The target, an FHA domain-containing protein from Candidatus Melainabacteria bacterium: MPNSQVYLVLSETNEMFAITCPATIGSDRKSDVVLEHPYPEPIQVSITEADGKYQAKIEQGSFKAKSKIGIFPITVWTTINGKPLKSDMPLEEGDCLKIGENIYWFTLNAHDPPV

The starting binder, a nanobody: QVQLVESGGGPVEAGGSLRLSCAASGRTSDIQTMAWFRQAPGKEREFLSVLLLGPDSTSIADSVKGRFTMSRDPAKITVYLQMNGLKPEDTAVYYCAASSSRGVNLGRPQTGFDDWGQGTQVTVSS

Structure prediction before any mutation:
Amino acid sequence: MPNSQVYLVLSETNEMFAITCPATIGSDRKSDVVLEHPYPEPIQVSITEADGKYQAKIEQGSFKAKSKIGIFPITVWTTINGKPLKSDMPLEEGDCLKIGENIYWFTLNAHDPPV
Amino acid sequence: QVQLVESGGGPVEAGGSLRLSCAASGRTSDIQTMAWFRQAPGKEREFLSVLLLGPDSTSIADSVKGRFTMSRDPAKITVYLQMNGLKPEDTAVYYCAASSSRGVNLGRPQTGFDDWGQGTQVTVSS
């Protein structure tokens, strides 16, 4: 098992989450990182590590979910660097993991979060 | 379902050292994260250090960096806080906390912990 921990930086607040892979990010209170902003449906994203390489995937829910602003329908997305998280996708230093309105920067460094 | 018992507190002269222990019992197999906090009279609870048990990696608050070190016993769910160069402002009740989460919000660390010990008093005389 790798001994390194990795970090997610919530863009809105610059709060840093220290996590141990495998880890979950999601709407369920039992997630390792619980979303600050709701997703229109239950969602769980996992981050896993093998041989120093990291990947994310959706374990529960969809990369594309329907919601509303007032009466106006909108689509809420889960992406890495703007690309929908349709299957396992690599995560690398400085990547942006977006889960609806929750925007996380992925970093291996405790003290130098991306801007 | 987890009981945490801190020990090792007490009076100490300024410049001295103490080692606090926190022993976990009960449903300890679910514990993934342990942390130390302190609370001085009239102040809010302050985060000191967290240890993620899988990688055995730690994060420590800037206010005590270089003086405090967190570690664990590899054979059991017991964590330690080694406190060196103690100052009167370190006088506080020191609390151990535990969580089943593999993640900690370092900006608001206290929100991630459901299991807390009773605390142990540390009093640093000048």

The site centers on a target strand running from N14 to I19. The binder's CDR3 lies along it, with backbone hydrogen bonds from L106, V104 and R102 to the target's M16, A18 and T20. Acidic target residues flank this pairing, D32 near one end and E15 and E36 near the other. CDR2 meets the target around Q5, A18 and T20.

Numbering is sequential along each chain, with no antibody scheme applied. Replaced residues are always the binder's, and their contact partners are the target's. All structures and binding effects here are computed, not measured. Each design is built on the baseline, the best design up to that point.

## Design 1: L52Q + R102Y

L52 in CDR2 rests on the target's A18 and I19. R102 in CDR3 lies against T20, P22 and D32. In comparison to the baseline, the binder carrying L52Q + R102Y shows a large loss of predicted affinity. It has no reliable placement on the target. Making a hydrophobic contact polar could be responsible, as could removing a positive charge beside D32.

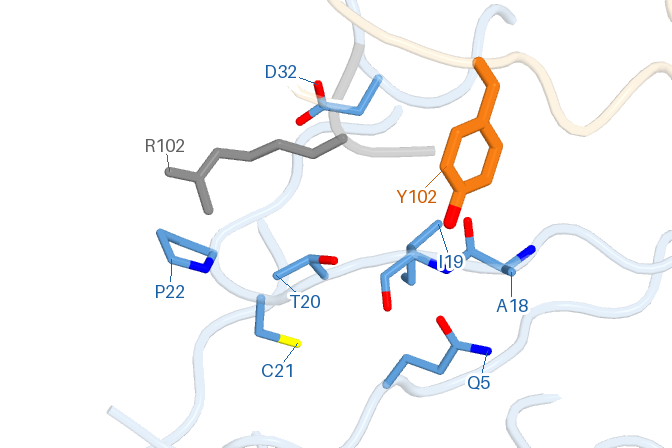
R102Y overlaid on the baseline pose near target T20, P22 and D32, with the old side chain gray, the new one orange and target residues blue. The close-ups each come from a single predicted structure, whose polar contacts are dashed; some don't hold up in repeat predictions, and the text doesn't count them.

## Design 2: P55L + L106Y + G107E

P55 in CDR2 touches the target's N3 and T20. In CDR3, L106 covers M16 and A18, and G107 grazes E15 and M16. The change seems to hurt predicted binding badly, and the model cannot settle on a pose. Tyrosine may crowd the strand pairing, and glutamate may be repelled by the target's E15.

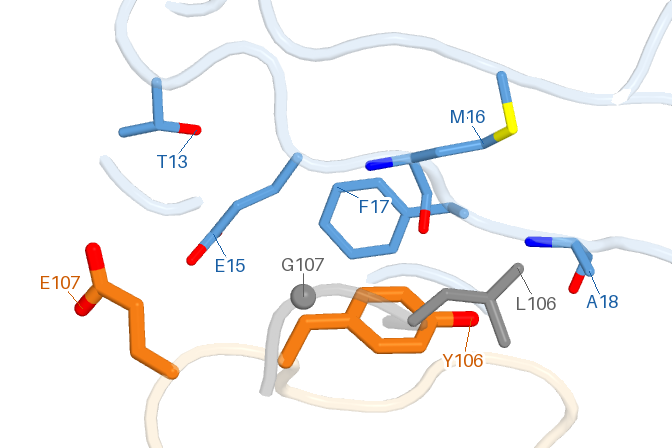
L106Y + G107E overlaid on the baseline pose beside target E15, M16 and A18.

## Design 3: P55Q + S101R

P55 sits against N3 and T20, while S101 in CDR3 hydrogen-bonds to the backbone of the target's D32. This variant gives a gain in predicted affinity and becomes the baseline. Q55 keeps the T20 contact. R101 lies against D32 and reaches the backbone of R29 with a hydrogen bond. A long, positive side chain plausibly suits this loop, though either replacement could account for the gain.

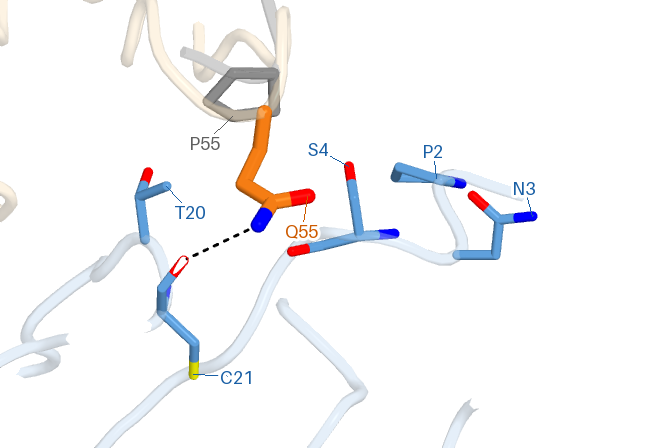
P55Q beside target N3, S4 and T20.

## Design 4: Q55H + R102E

Q55 touches T20. R102 contacts T20, P22 and D32, and in this baseline also hydrogen-bonds to the P22 backbone. Bottom line on Q55H + R102E: much poorer predicted binding, with no dependable pose. Reversing the charge beside the target's D32 is the likelier cause, but histidine may contribute.

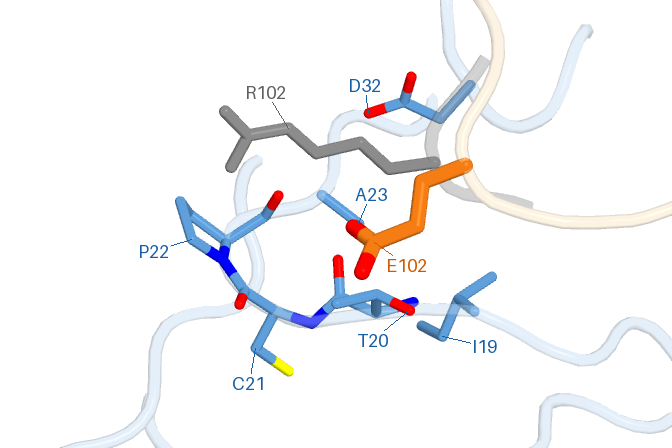
R102E overlaid on the baseline pose near target T20, P22 and D32.

## Design 5: R102A

This replacement alone trims away the arginine side chain that lies across T20, P22 and D32. Against the baseline, the binder carrying R102A shows a loss of predicted affinity. A102 retains its backbone hydrogen bonds to T20 and D32 and still touches T20, but loses P22 and the packing against D32. The backbone apparently holds the pose, while the arginine side chain adds to the grip.

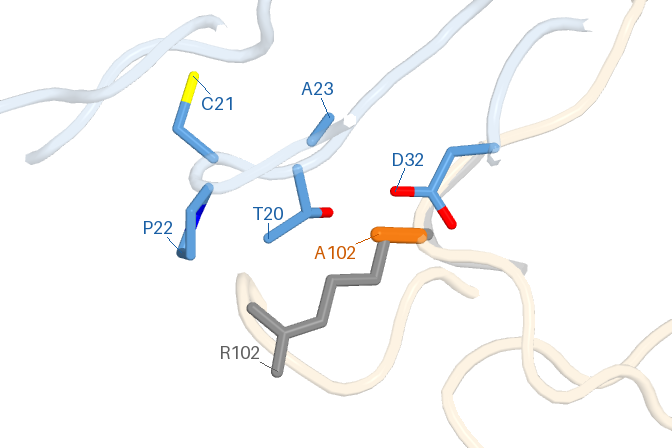
R102A beside target T20, P22 and D32.

## Design 6: G54P

G54 in CDR2 only brushes the target's T20. The G54P change seems to hurt predicted binding severely, leaving no trustworthy pose. So light a contact does not explain the result. Proline restricts the backbone and removes an amide hydrogen, so it may prevent a loop shape that glycine allows.

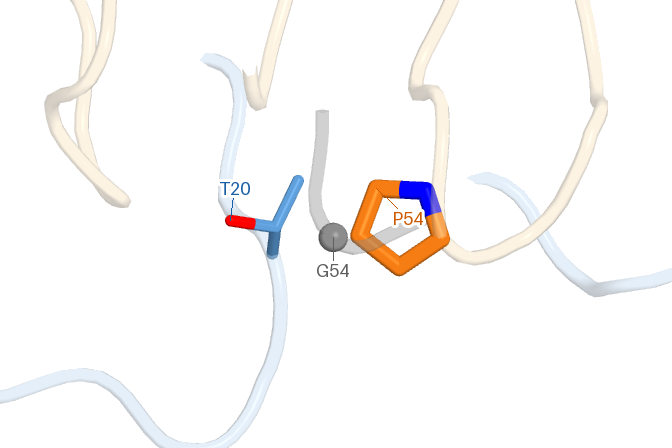
G54P next to target T20.

## Design 7: L52I + R101K + G103H

L52 rests on A18 and I19, and R101 contacts R29 and D32. G103, within the paired stretch of CDR3, lightly touches A18, I19 and D32. Predicted affinity falls sharply for this variant, and its placement is uncertain. Two replacements are conservative, which casts suspicion on histidine where glycine may leave little room, though none is tested alone.

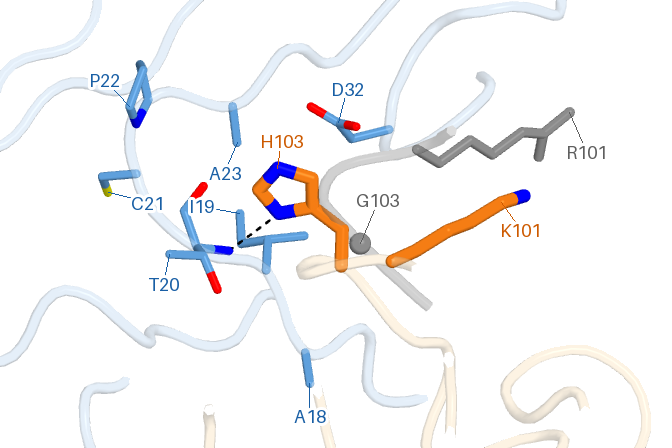
G103H + R101K near target A18, I19 and D32.

## Design 8: L52T + R108H

L52 covers A18 and I19, while R108 in CDR3 forms salt bridges with the target's E15 and E36. Bottom line on L52T + R108H: far weaker predicted binding.

T52 touches and hydrogen-bonds to T20 instead, and H108 keeps only a hydrogen bond to E15. Elsewhere in the binder, S57 switches from Q5 to T20, S59 picks up Q5, and N105 loses its hydrogen bond to E15. The new polar contacts apparently cannot make up for the lost hydrophobic cover and charge pairing.

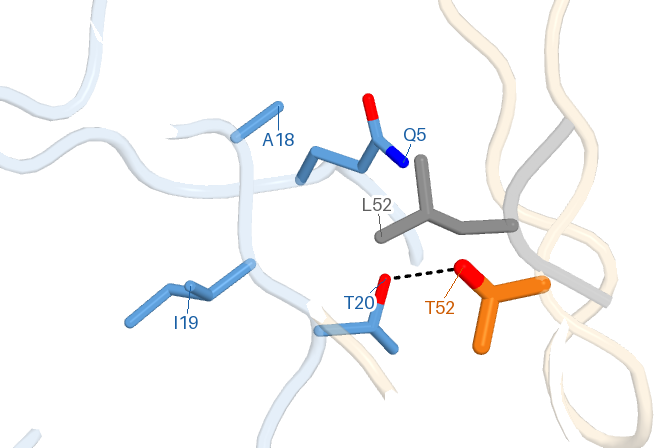
L52T among target Q5, A18, I19 and T20.

## Design 9: L52Y + S100T + R108E

Alongside L52 on A18 and I19 and R108 on E15 and E36, this design replaces S100, a CDR3 residue that skims D32. Compared with the baseline, the binder carrying all three shows a large loss of predicted affinity.

It adopts a different pose. Y52 touches A18 and hydrogen-bonds to the M16 backbone, while T100 and E108 make no lasting contact. Repulsion between the binder's E108 and the target's glutamates is a plausible cause, as is tyrosine's bulk.

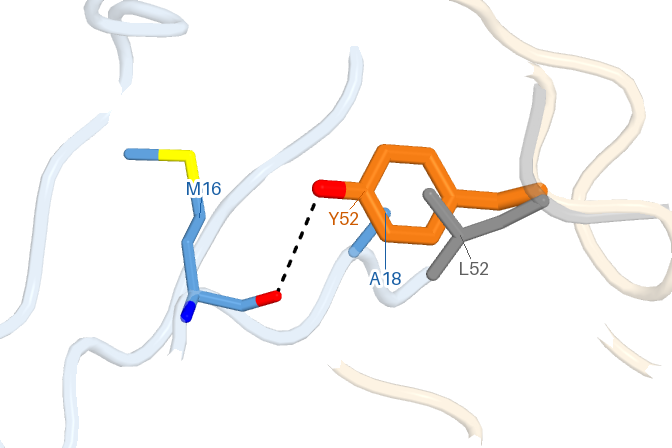
L52Y near target M16 and A18, with the old binder overlaid on the new pose.

## Design 10: L52Y + Q55S + S57G

All three positions are in CDR2: L52 contacts A18 and I19, Q55 touches T20, and S57 hydrogen-bonds to Q5. The change seems to hurt predicted binding greatly, and no convincing pose emerges. Every design that replaces L52 fares badly, suggesting that leucine fits closely, but each carries other replacements too.

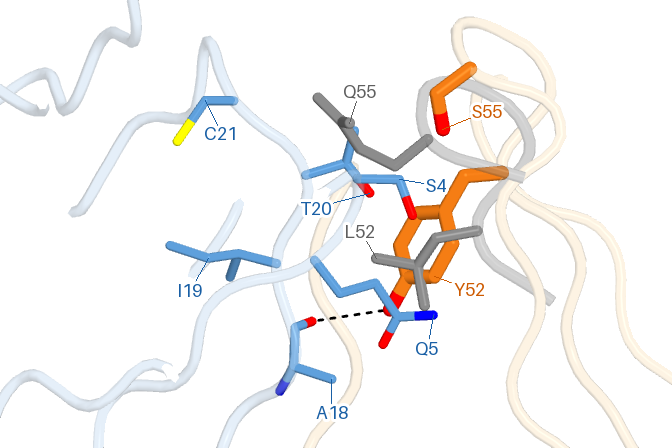
L52Y + Q55S near target Q5, A18, I19 and T20.

## Design 11: S57F

S57 offers the target a hydrogen bond to Q5. Variant S57F gains predicted affinity and is the new baseline. F57 gives up that bond and settles against Q5, Y7 and A18. The ring probably covers a partly hydrophobic patch that serine is too small to fill, and this gain belongs to a single replacement.

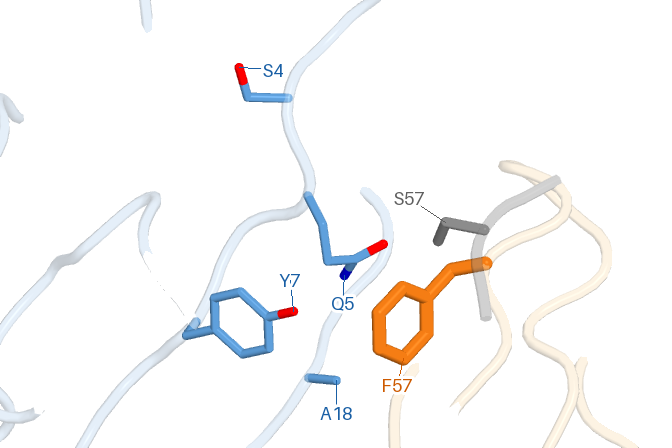
S57F beside target Q5, Y7 and A18.

## Design 12: G54T + R102I

G54 lies just at the edge of T20, and R102 spans T20, P22 and D32. Bottom line on G54T + R102I: predicted binding is much poorer, and the pose is unresolved. Both positions have already proved sensitive alone. Threonine may strain CDR2, while branched, uncharged isoleucine may sit poorly beside the target's D32.

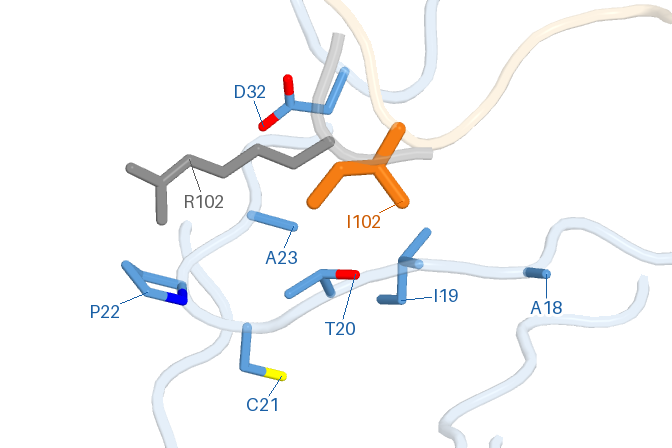
R102I overlaid on the baseline pose near target T20, P22 and D32.

## Design 13: R102D

Aspartate alone replaces the arginine that contacts T20, P22 and D32. Relative to the baseline, the binder carrying R102D shows a large loss of predicted affinity, with no reliable pose. Alanine here costs less and keeps the pose, so losing arginine is probably only part of the damage. Repulsion from the target's D32 would explain the rest and also fits design 4.

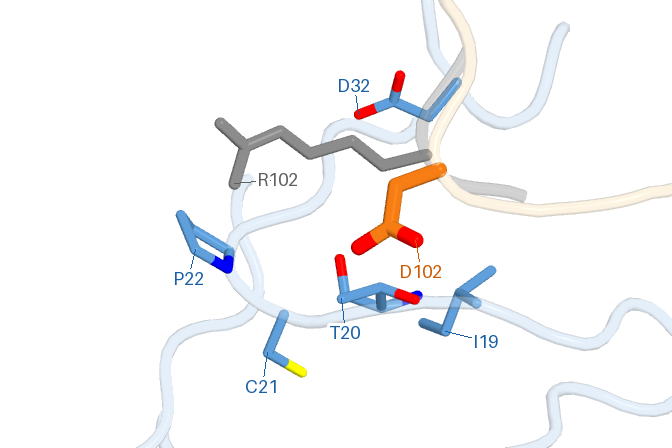
R102D overlaid on the baseline pose near target T20, P22 and D32.

## Design 14: S100F + R102Y

S100 makes only glancing contact with D32, while R102 lies against it and against T20 and P22. The change seems to hurt predicted binding heavily, and the model cannot place the binder with confidence. Two aromatic rings may crowd this end of the site, and neither supplies arginine's charge.

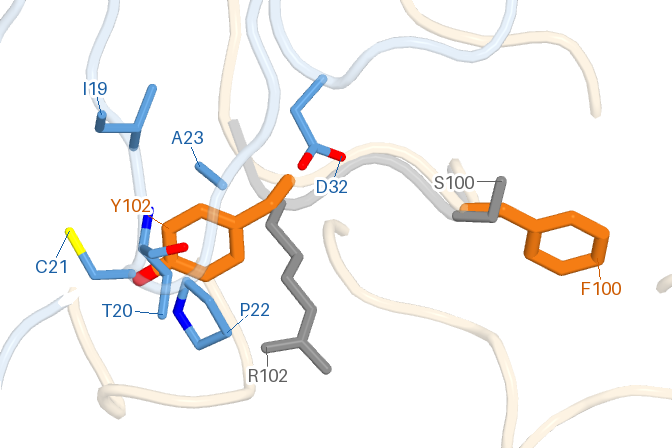
R102Y + S100F overlaid on the baseline pose near target T20, P22 and D32.

## Design 15: F57H + G103Y + R108N

F57 covers Q5, Y7 and A18, G103 grazes A18 and I19, and R108 pairs with E15 and E36. This variant suffers a steep drop in predicted affinity and has no settled pose. Each replacement has a plausible cost: a more polar ring at 57, bulk against the strand at 103, and lost charge at 108. Their shares cannot be separated.

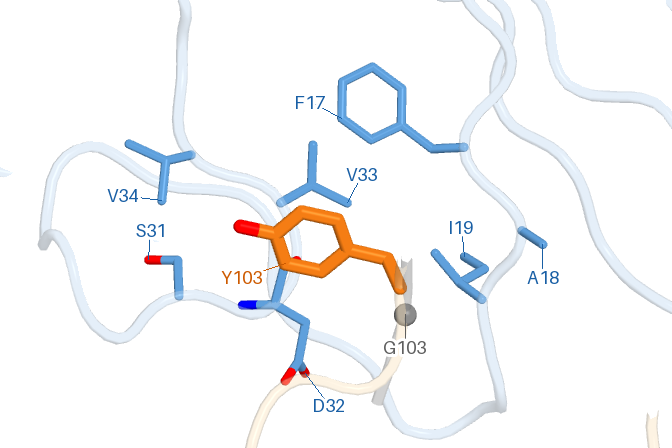
G103Y overlaid on the baseline pose near target A18, I19 and D32.

## Design 16: R101T + R102K

In this baseline R101 touches D32 and hydrogen-bonds to the backbones of R29 and S31. R102 contacts T20, P22 and D32. Bottom line on R101T + R102K: poorer predicted binding.

T101 still touches D32 but loses its hydrogen bonds. K102 keeps the backbone bonds to T20 and D32, contacts D32 and bonds to the P22 backbone, yet no longer rests on T20 or P22. Positive charge at 102 seems compatible with the pose, and the loss may reflect threonine's short reach, lysine's reduced packing or both.

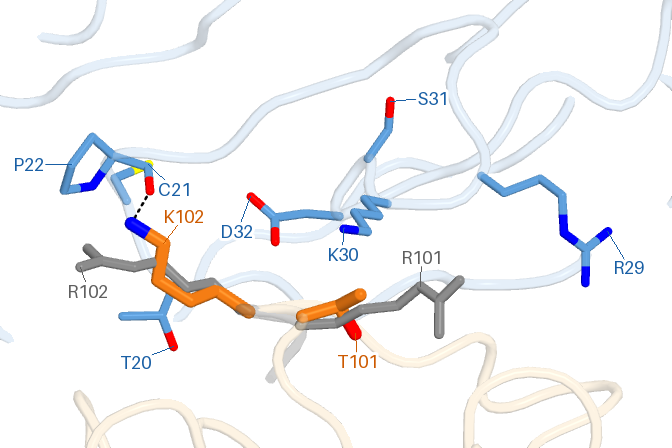
R102K + R101T near target T20, P22, R29, S31 and D32.

## Design 17: Q32Y + Q55N + G107N

The binder's Q32, in CDR1, has no stable target contact. Q55 touches T20 and here hydrogen-bonds to the S4 backbone, while G107 brushes E15 and M16. In comparison to the baseline, the binder carrying Q32Y + Q55N + G107N shows a large gain in predicted affinity and is carried forward.

N55 keeps T20 and hydrogen-bonds to Q5. N107 lies against E15 and hydrogen-bonds to the M16 backbone. The binder's L52 also gains contact with T20, and its L106 with Y7. Y32 makes no lasting contact, so any effect is probably indirect. Neutral asparagine may suit the spot beside E15 better than the glutamate of design 2, but no replacement can be credited individually.

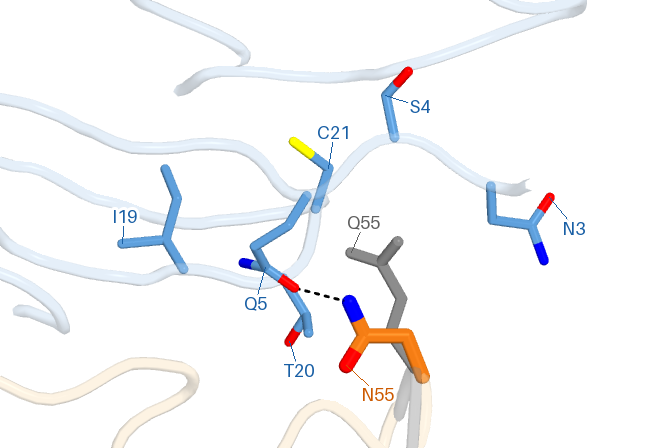
Q55N beside target S4, Q5 and T20.

## The resulting binder

Design 17 is the best overall, with a confidently modelled interface and much stronger predicted binding than the start. It carries Q32Y + P55N + S57F + S101R + G107N.

Its sequence: QVQLVESGGGPVEAGGSLRLSCAASGRTSDIYTMAWFRQAPGKEREFLSVLLLGNDFTSIADSVKGRFTMSRDPAKITVYLQMNGLKPEDTAVYYCAASSRRGVNLNRPQTGFDDWGQGTQVTVSS

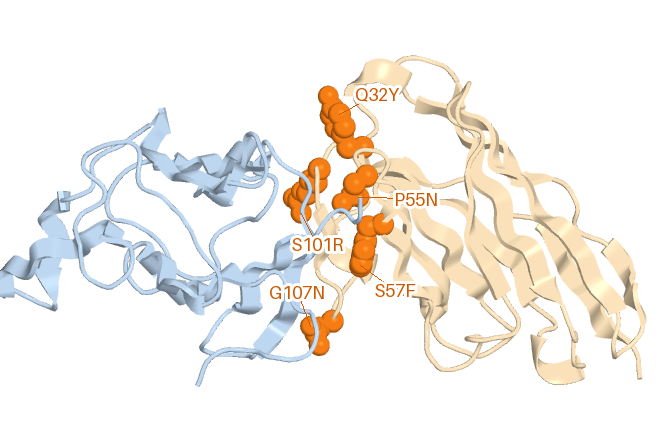
The whole final complex, with the target pale blue, the binder pale orange and side chains that differ from the start as orange spheres.

## What this target wants

The predictions favor a CDR3 whose backbone pairs with the target's M16, A18 and T20 through binder positions 106, 104 and 102, with positive charge at both ends. Arginine is preferred at 102, beside the target's P22 and D32, where single replacements give direct support. Evidence from combined replacements also favors R101, reaching toward the target's R29, and R108, facing E15 and E36.

The target surface around Y7, M16, A18 and I19 appears to want hydrophobic cover, supplied by the binder's L52, L106 and F57, the last an improvement on its own. Around it, the best model uses neutral hydrogen-bonding side chains: the binder's N55 toward Q5, N105 toward E15 and N107 toward the M16 backbone.

The predictions argue most directly against an acidic residue at binder position 102 and proline at 54. With less certainty, since these replacements come in groups, they discourage acids at 107 and 108, bulky side chains at 103 and any departure from leucine at 52. The binder's G54 and G103 hardly touch the target, yet both look worth keeping.